# Side-chain swaps at an antibody interface with a DUF4873 protein

Target, a DUF4873 domain-containing protein from Micromonosporaceae: MTAYSGPATLVLPDGTEHQVILAARIEPGGAIRRWSGLCDADGQTLWDALNAATPAVLRLQDGREGRALFQADGSFSGSGPAPFE

Starting antibody Fv: VH: DVQLQESGPSLVKPSQTLSLTCSVTGDSIDRRIWSWIRKFPGNRLEYMGYVAIWDETGYNPSLKSRISITRDTSKNQYYLDLNSVTTEDTATYYCANLSRSYWGQGTLVTVSA VL: DIVLTQSPATLSVTPGNSVSLSCRASQSVSSFLHWYQQKSHESPRLLIKYASTLESGIPSRFSGSGSGTDFTLSINSVETEDFGMYFCQQSGSWPYTFGGGTKLEIK

The predicted pose of the binder on its target:
Amino acid sequence: MTAYSGPATLVLPDGTEHQVILAARIEPGGAIRRWSGLCDADGQTLWDALNAATPAVLRLQDGREGRALFQADGSFSGSGPAPFE
Amino acid sequence: DVQLQESGPSLVKPSQTLSLTCSVTGDSIDRRIWSWIRKFPGNRLEYMGYVAIWDETGYNPSLKSRISITRDTSKNQYYLDLNSVTTEDTATYYCANLSRSYWGQGTLVTVSA
Amino acid sequence: DIVLTQSPATLSVTPGNSVSLSCRASQSVSSFLHWYQQKSHESPRLLIKYASTLESGIPSRFSGSGSGTDFTLSINSVETEDFGMYFCQQSGSWPYTFGGGTKLEIK
């Protein structure tokens, strides 16, 4: 798989969980496989994710997880392997 | 401020395609995941589906053979096409983003011969 | 699909009194249950997210409780602008679903 779109759970480092919709893709053409996307969550959740000391977790519907670093607008970059490859 | 506005025909004949446009101002359509939701007579609400970046979509399984949600980033619009409509598709249609609680005003579409 | 059953279907109340509205899910949605208000000729307005979190700008007389399958929206000292429809919506399972609504009307 090179992309994912659908519901997911955003898990913040404090353990709180938020239901989101995300779209994510493996970035083409790189020597190092990177993934990134957009996570649609409320502003406070994104602010908390941005200010956390560690990457947040995106848990897919099938239970696979990936770590991600967030911007306030909901864009994110993967920190480690994509959970859908 | 972000505003969403639905537009399209208010009357559609059975077996035709219902086509609606959502015009978004105050935000870039590339920055959110955008949904269509409808309210039937009798106040039942149904989440129809969404479109996201790279034209990724997710549809309610009850509709997936008939529904298409697309977008045009140059116009900052996204669209609903619902094929093969029947009178049971009569509803008020809303464009929305649930996580930010953005909603359009809603547009009533009646399916009638 | 998760069915959300709201009760009562209609609730008549005198302004100043308090009410509770029920939403029951056919299977657990954890805390992923949200409450909306919709007045005539308006779009839905989010009141409570994640069962108990008050949305910014919503008066504190609104509150939510519950988890799993049983959820309650409470309105303390109902005001005249509170009359309208109230819907619960779950995001714990795909597809997202809404309850059938409770109409809050003046007694």
């Amino acid at each position: 798989m090179t992309a994912y779109s659908g519901p997911a759970t955003l898990v913040l480092p404090d353990g709180t969980e938020h239901q989101v919709i995300l779209a994510a893709r493996i970035e083409p053409g790189g020597a190092i496989r990177r993934w990134s996307g957009l996570c649609d969550a409320d502003g406070q959740t994104l602010w908390d994710a941005l200010n956390a000391a560690t990457p947040a977790v995106l848990r897919l519907q099938d239970g696979r997880e990936g770590r991600a670093l967030f911007q306030a607008d909901g864009s994110f970059s993967g920190s480690g392997p994509a959970p859908f490859e | 401020d972000v505003q969403l506005q639905e537009s399209g025909p208010s009357l559609v004949k059975p077996s035709q395609t219902l086509s609606l446009t959502c015009s978004v101002t105050g935000d870039s359509i590339d920055r959110r995941i955008w949904s269509w939701i409808r309210k039937f007579p009798g106040n039942r609400l149904e989440y129809m589906g969404y479109v996201a970046i790279w034209d990724e979509t997710g549809y309610n399984p009850s509709l997936k053979s008939r529904i298409s949600i697309t977008r045009d980033t140059s116009k900052n619009q996204y669209y609903l096409d619902l094929n093969s409509v029947t009178t049971e598709d009569t509803a008020t249609y809303y464009c929305a983003n649930l996580s930010r609680s953005y909603w359009g005003q809603g547009t009533l579409v009646t399916v009638s011969a | 699909d998760i069915v959300l059953t709201q009760s009562p279907a209609t609730l008549s109340v005198t302004p100043g009194n308090s009410v509770s509205l029920s939403c029951r899910a056919s299977q657990s949605v954890s805390s992923f249950l949200h409450w909306y208000q919709q007045k005539s000729h308006e779009s839905p307005r989010l009141l409570i997210k994640y069962a108990s979190t008050l949305e910014s700008g919503i008066p504190s007389r609104f509150s939510g409780s519950g988890s799993g399958t049983d959820f309650t929206l409470s309105i303390n000292s109902v005001e005249t602008e509170d009359f309208g429809m109230y819907f619960c919506q779950q995001s714990g399972s795909w597809p997202y679903t809404f309850g059938g609504g409770t109409k809050l009307e003046i007694k």

The site lies mostly on the target's strands, where Pro7, Ile21, Ala23 and Leu38 offer nonpolar surface and Ser5 and Gln19 offer hydrogen bonds. Target Asp40, Asp42 and Asp73 add negative charge. Numbering is sequential along each chain and follows no antibody scheme. All structures and effects on binding here are computed, and none has been measured.

## Aromatic contacts along the target strands

Light-chain p.Tyr50Trp, in CDR-L2, gives a much lower predicted affinity than the starting design, which is the current lead. The tyrosine rests against target His18 and hydrogen-bonds to the Gln19 backbone. The variant cannot be placed reliably, but a larger ring without the hydroxyl probably fits this arrangement poorly.

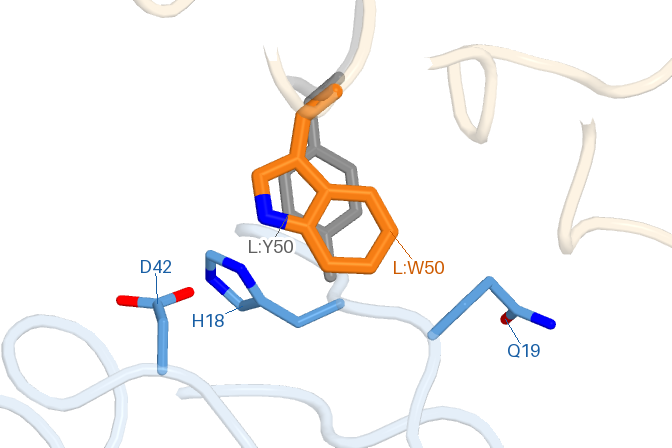
Light-chain p.Tyr50Trp is overlaid on the earlier pose near target His18, Gln19 and Asp42, with the old side chain gray, the new one orange and target residues blue. Dashes in these pictures mark polar contacts in a single prediction; only those that persist from model to model count as bonds in the text.

Heavy-chain p.Tyr50Arg, in CDR-H2, is predicted to destabilize the complex severely. This tyrosine hydrogen-bonds to target Ser5 and the backbone of Ser5 and Gly6 while covering Ile21. No dependable pose emerges for arginine, whose flexible, charged side chain may be unable to do both jobs.

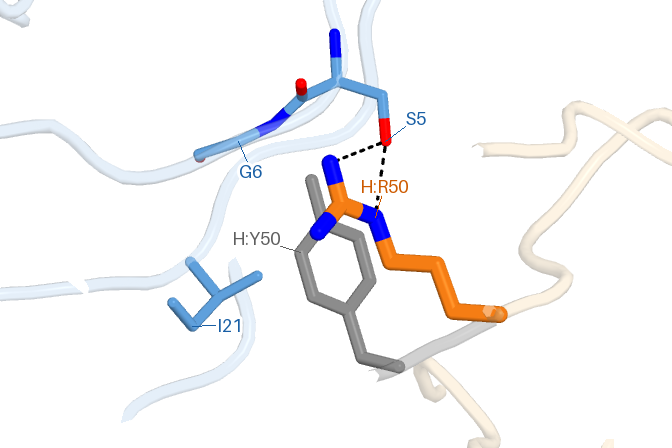
Heavy-chain p.Tyr50Arg is shown with target Ser5, Gly6 and Ile21.

With light-chain p.Trp94Tyr, in CDR-L3, predicted affinity is lower. Tryptophan lies against target Pro7, a common pairing of aromatic and proline rings. Tyrosine's contacts are uncertain, though its smaller face may cover less of the proline.

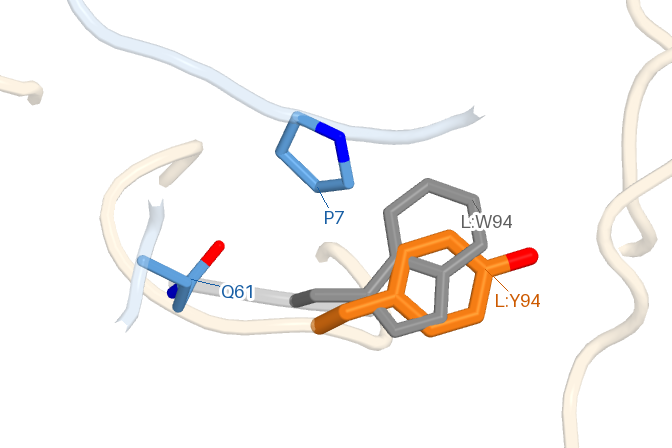
Light-chain p.Trp94Tyr is shown with target Pro7 and Gln61.

## Loop backbones and nearby strand surfaces

Together, heavy-chain p.Arg32Lys in CDR-H1 and p.Arg100Lys in CDR-H3 are predicted to be harmful. The arginines hydrogen-bond to the target backbone at Asp73 and Ala41, respectively. Lysine preserves the charge, so arginine's reach or bonding geometry may matter. The variant's pose is unresolved, and neither swap can be blamed alone.

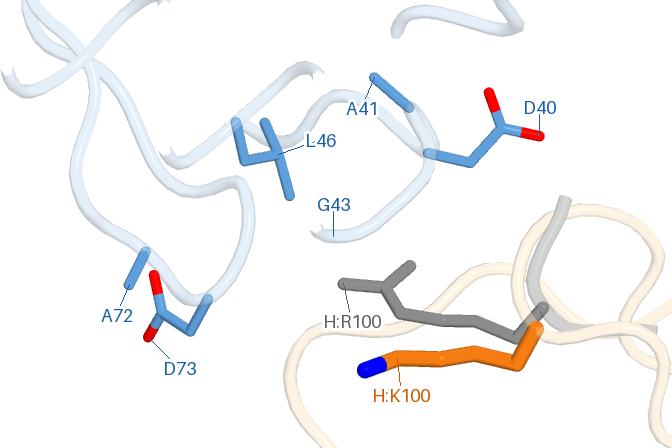
Heavy-chain p.Arg100Lys is shown with target residues including Asp40, Ala41 and Asp73.

Heavy-chain p.Ile53Leu, in CDR-H2, lowers predicted affinity. Isoleucine sits on target Gly37 and Leu38, while the leucine variant has no reliable placement. The two side chains share size and hydrophobicity, which suggests that branching determines the fit.

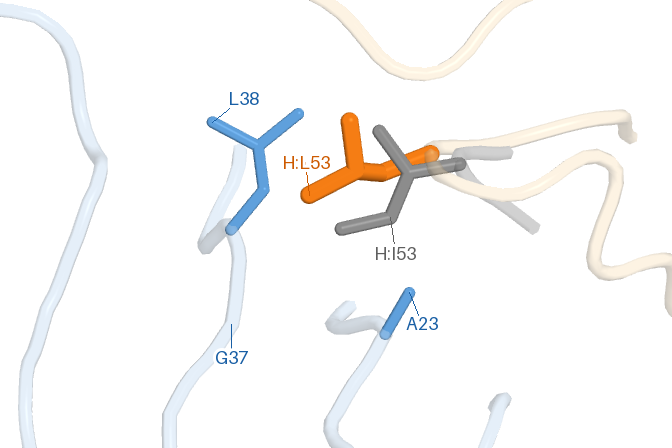
Heavy-chain p.Ile53Leu is shown with target Ala23, Gly37 and Leu38.

Light-chain p.Tyr96Glu, in CDR-L3, is predicted to be very harmful. The tyrosine contacts target Ile21. Although the new geometry is uncertain, a carboxylate beside this hydrocarbon would probably lose water without gaining a polar partner.

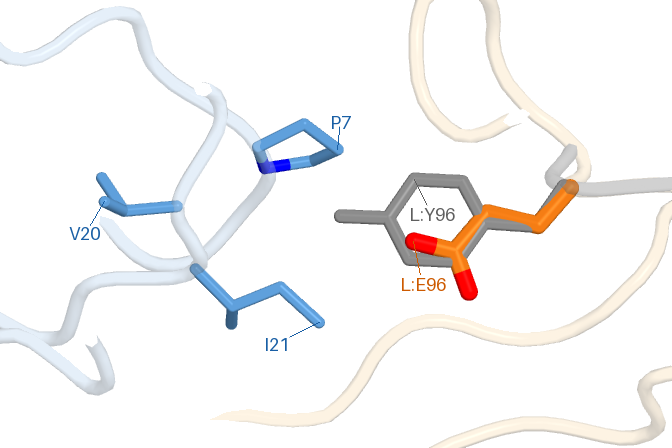
Light-chain p.Tyr96Glu is overlaid on the earlier pose beside target Pro7, Val20 and Ile21.

For heavy-chain p.Asp30Leu with p.Arg32Gln, both in CDR-H1, predicted affinity is much lower. Asp30 only grazes target Leu38, whereas Arg32 bonds to the Asp73 backbone. Losing that bond or reshaping the loop could be responsible, but the swaps come together and yield no trustworthy structure.

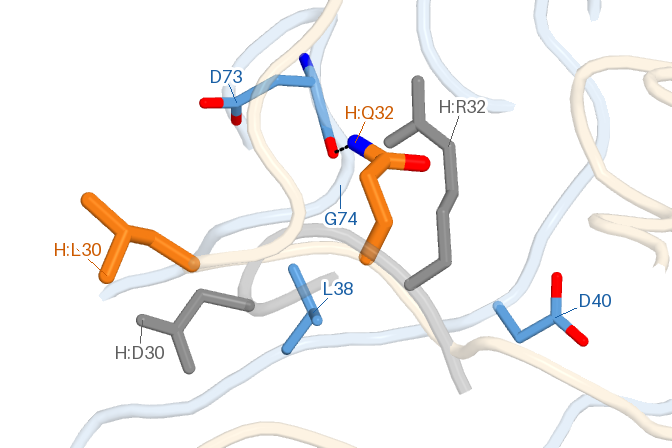
Heavy-chain p.Asp30Leu and p.Arg32Gln are shown with target Leu38, Asp73 and Gly74.

Combining heavy-chain p.Arg32Met with light-chain p.Phe32Ser, in CDR-L1, is predicted to destabilize the complex. Methionine cannot supply arginine's side-chain hydrogen bonding to target Asp73, and serine lacks the ring that lies across target Glu17 and Gln19. Either loss could contribute, and the new contacts are undetermined. The starting design remains the current lead.

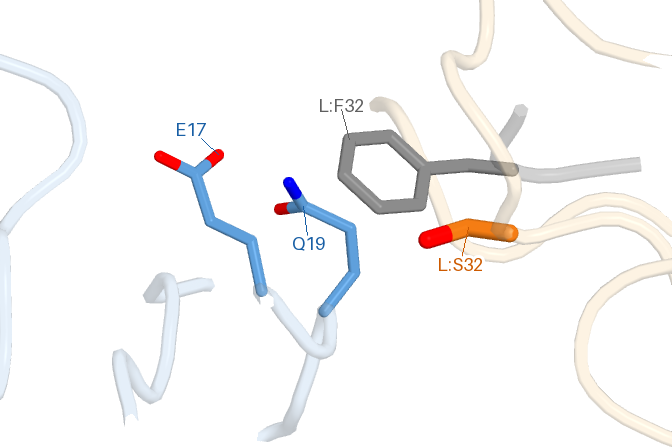
Light-chain p.Phe32Ser is shown with target Glu17 and Gln19.

## The target stretch from Gln19 to Arg25

Light-chain p.Ser91Asp, in CDR-L3, gives a higher predicted affinity, and this variant becomes the current lead. Position 91 keeps its backbone hydrogen bond to target Gln19 and now also packs against that residue, which plausibly explains the gain. Elsewhere, heavy-chain Ser99 shifts its hydrogen bond from the side chain of target Asp40 to the backbone, and heavy-chain Ile33 loses contact with target Leu22.

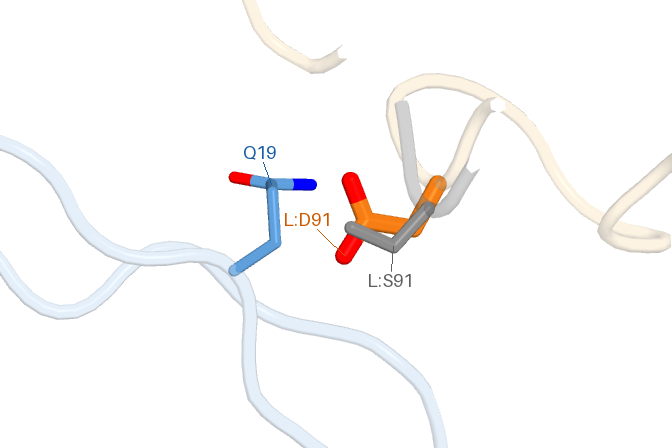
Light-chain p.Ser91Asp is shown with target Gln19.

Heavy-chain p.Trp54Asp in CDR-H2, paired with light-chain p.Lys49Asn in the framework, is predicted to be very harmful. In the current lead, Trp54 spans target Ala23, Ala24 and Arg25, while Lys49 only brushes target Asp42. Loss of the broad aromatic contact seems the likelier cause, but it is not tested alone and the variant's pose is uncertain.

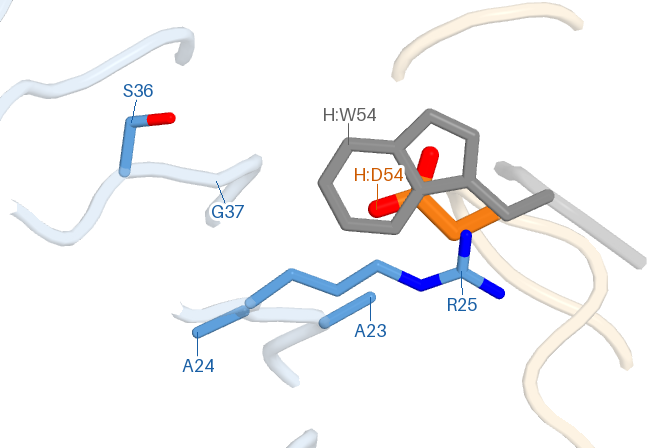
Heavy-chain p.Trp54Asp is overlaid on the earlier pose near target Ala23, Ala24, Arg25, Ser36 and Gly37.

Heavy-chain p.Tyr50Arg, now made alongside light-chain Asp91, again gives a much lower predicted affinity. The lead's tyrosine still bonds to target Ser5 and Gly6 and leans on Ile21, and the arginine variant again lacks a dependable placement. The preference for tyrosine thus holds in both backgrounds.

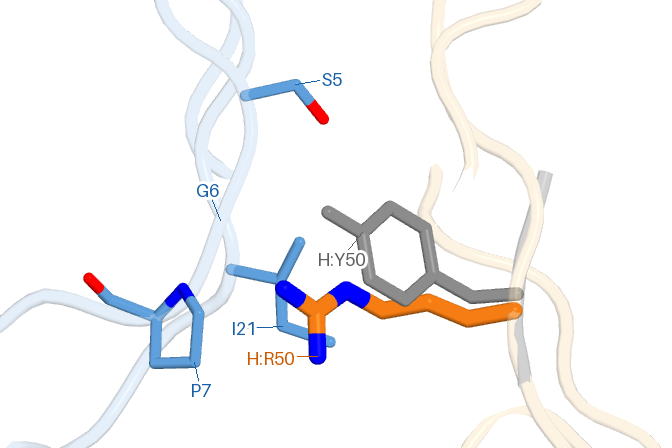
Heavy-chain p.Tyr50Arg is overlaid on the earlier pose near target Ser5, Gly6, Pro7 and Ile21.

In CDR-H1, heavy-chain p.Ile33Arg is predicted to destabilize the complex greatly. Isoleucine fits against target Ile21 and Asp40, and its backbone hydrogen-bonds to Asp40. Arginine could in principle pair with that aspartate, but no clear pose supports this. The space may be too tight for a long, charged side chain.

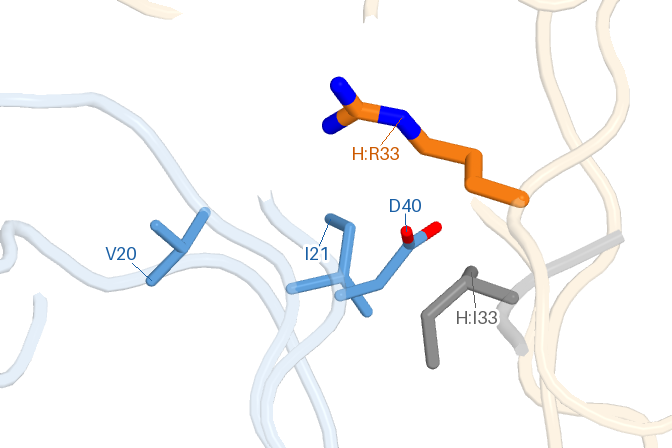
Heavy-chain p.Ile33Arg is shown with target Val20, Ile21 and Asp40.

When light-chain p.Lys49His accompanies light-chain p.Asp91Glu, predicted affinity is far lower. Lys49 has only marginal contact with target Asp42, whereas Asp91 both bonds to and presses against target Gln19. Glutamate's extra methylene may spoil that fit, although the new contacts are unknown and histidine may share the blame.

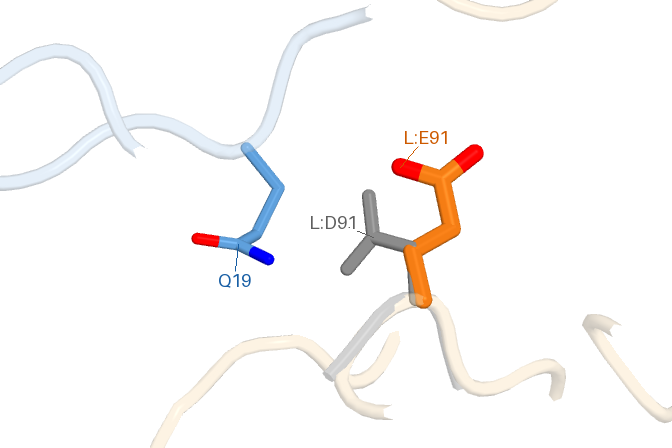
Light-chain p.Asp91Glu is overlaid on the earlier pose beside target Gln19.

## The patches around Ser5, Asp73 and Ile21

Heavy-chain p.Glu56Leu, in CDR-H2, is predicted to stabilize the complex greatly and joins light-chain Asp91 in the current lead. Glu56 forms a salt bridge with target Arg25 in the starting design, but just before this swap it only rests on Ser5. Leucine contacts target Ala3, Ser5 and Ala23, suggesting that this patch of small residues prefers nonpolar cover to a charge. The gain comes despite the loss of a salt bridge between heavy-chain Arg100 and target Asp40.

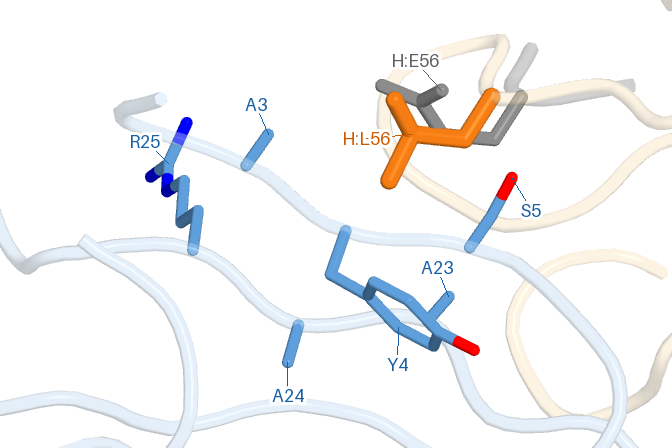
Heavy-chain p.Glu56Leu is shown with target residues including Ala3, Ser5, Ala23 and Arg25.

Heavy-chain p.Arg31Lys in CDR-H1 and p.Thr57Ala in CDR-H2 are jointly predicted to be helpful, and both enter the current lead. Arg31 only skims target Leu38 and Asp73, whereas lysine forms a salt bridge with Asp73. Position 57 gives up its backbone hydrogen bond to target Ser5 for a faint contact, and heavy-chain Ile33 regains target Leu22. The salt bridge is a plausible source of the gain, but neither swap is isolated.

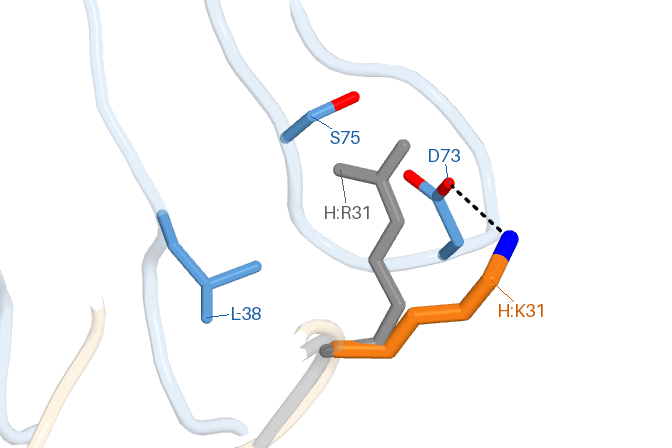
Heavy-chain p.Arg31Lys is shown with target Leu38, Asp73 and Ser75.

Heavy-chain p.Asn97Gln, in CDR-H3, with light-chain p.Tyr96Arg leaves predicted affinity about unchanged, so the current lead stays. Glutamine preserves the hydrogen bond to target Asp40. Arginine keeps tyrosine's contact with target Ile21 but not with Pro7, and its long aliphatic stem may provide packing that glutamate cannot. Meanwhile, heavy-chain Lys31 loses its salt bridge, and heavy-chain Ile33 and Tyr50 lose packing against target Leu22 and Ser5, respectively. The contacts do not explain why these losses carry no clear cost.

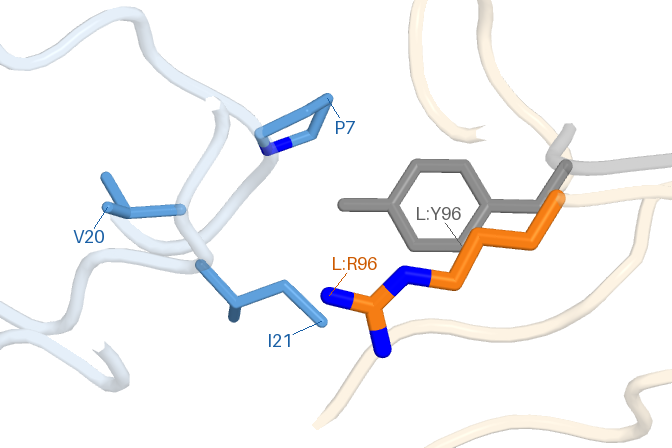
Light-chain p.Tyr96Arg is shown with target Pro7, Val20 and Ile21.

## The whole interface

The best design carries light-chain p.Ser91Asp and heavy-chain p.Arg31Lys, p.Glu56Leu and p.Thr57Ala. Its interface is confidently modelled, and its predicted affinity is much higher than that of the starting design.

Final sequence: VH: DVQLQESGPSLVKPSQTLSLTCSVTGDSIDKRIWSWIRKFPGNRLEYMGYVAIWDLAGYNPSLKSRISITRDTSKNQYYLDLNSVTTEDTATYYCANLSRSYWGQGTLVTVSA VL: DIVLTQSPATLSVTPGNSVSLSCRASQSVSSFLHWYQQKSHESPRLLIKYASTLESGIPSRFSGSGSGTDFTLSINSVETEDFGMYFCQQDGSWPYTFGGGTKLEIK

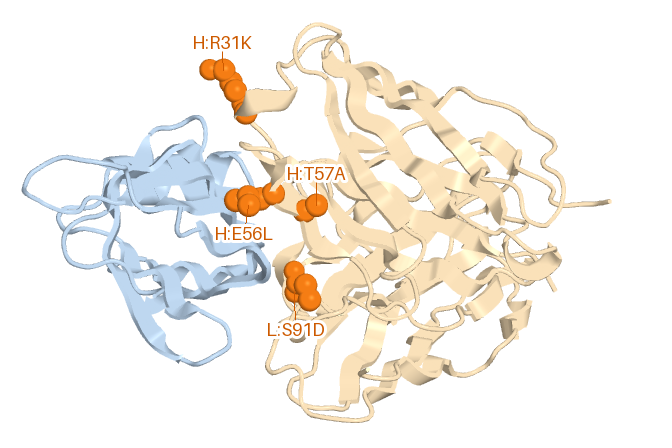
The final complex is shown with the target pale blue, the binder pale orange and the side chains that differ from the start as orange spheres.

The predictions favor closely fitted nonpolar and aromatic cover over the target's strands. On the heavy chain, that means Leu56 over target Ala3, Ser5 and Ala23, Ile33 on Ile21, Ile53 on Gly37 and Leu38, and Tyr50 bonding to Ser5 and Gly6. On the light chain, they favor Tyr50 and Asp91 at target Gln19 and Trp94 on Pro7, with a side chain at position 96 that can lie against Ile21.

Evidence from paired swaps is less certain. It supports keeping the rings of heavy-chain Trp54 and light-chain Phe32, along with polar heavy-chain partners for the acidic region: Lys31 and Arg32 at target Asp73, an amide at position 97 for Asp40, and Arg100 at the Ala41 backbone.

The predictions disfavor arginine at heavy-chain positions 33 and 50 and glutamate at light-chain position 96. They also warn against assuming that a similar side chain will fit, since even isoleucine to leucine, or one aromatic ring for another, can lower predicted affinity at this site.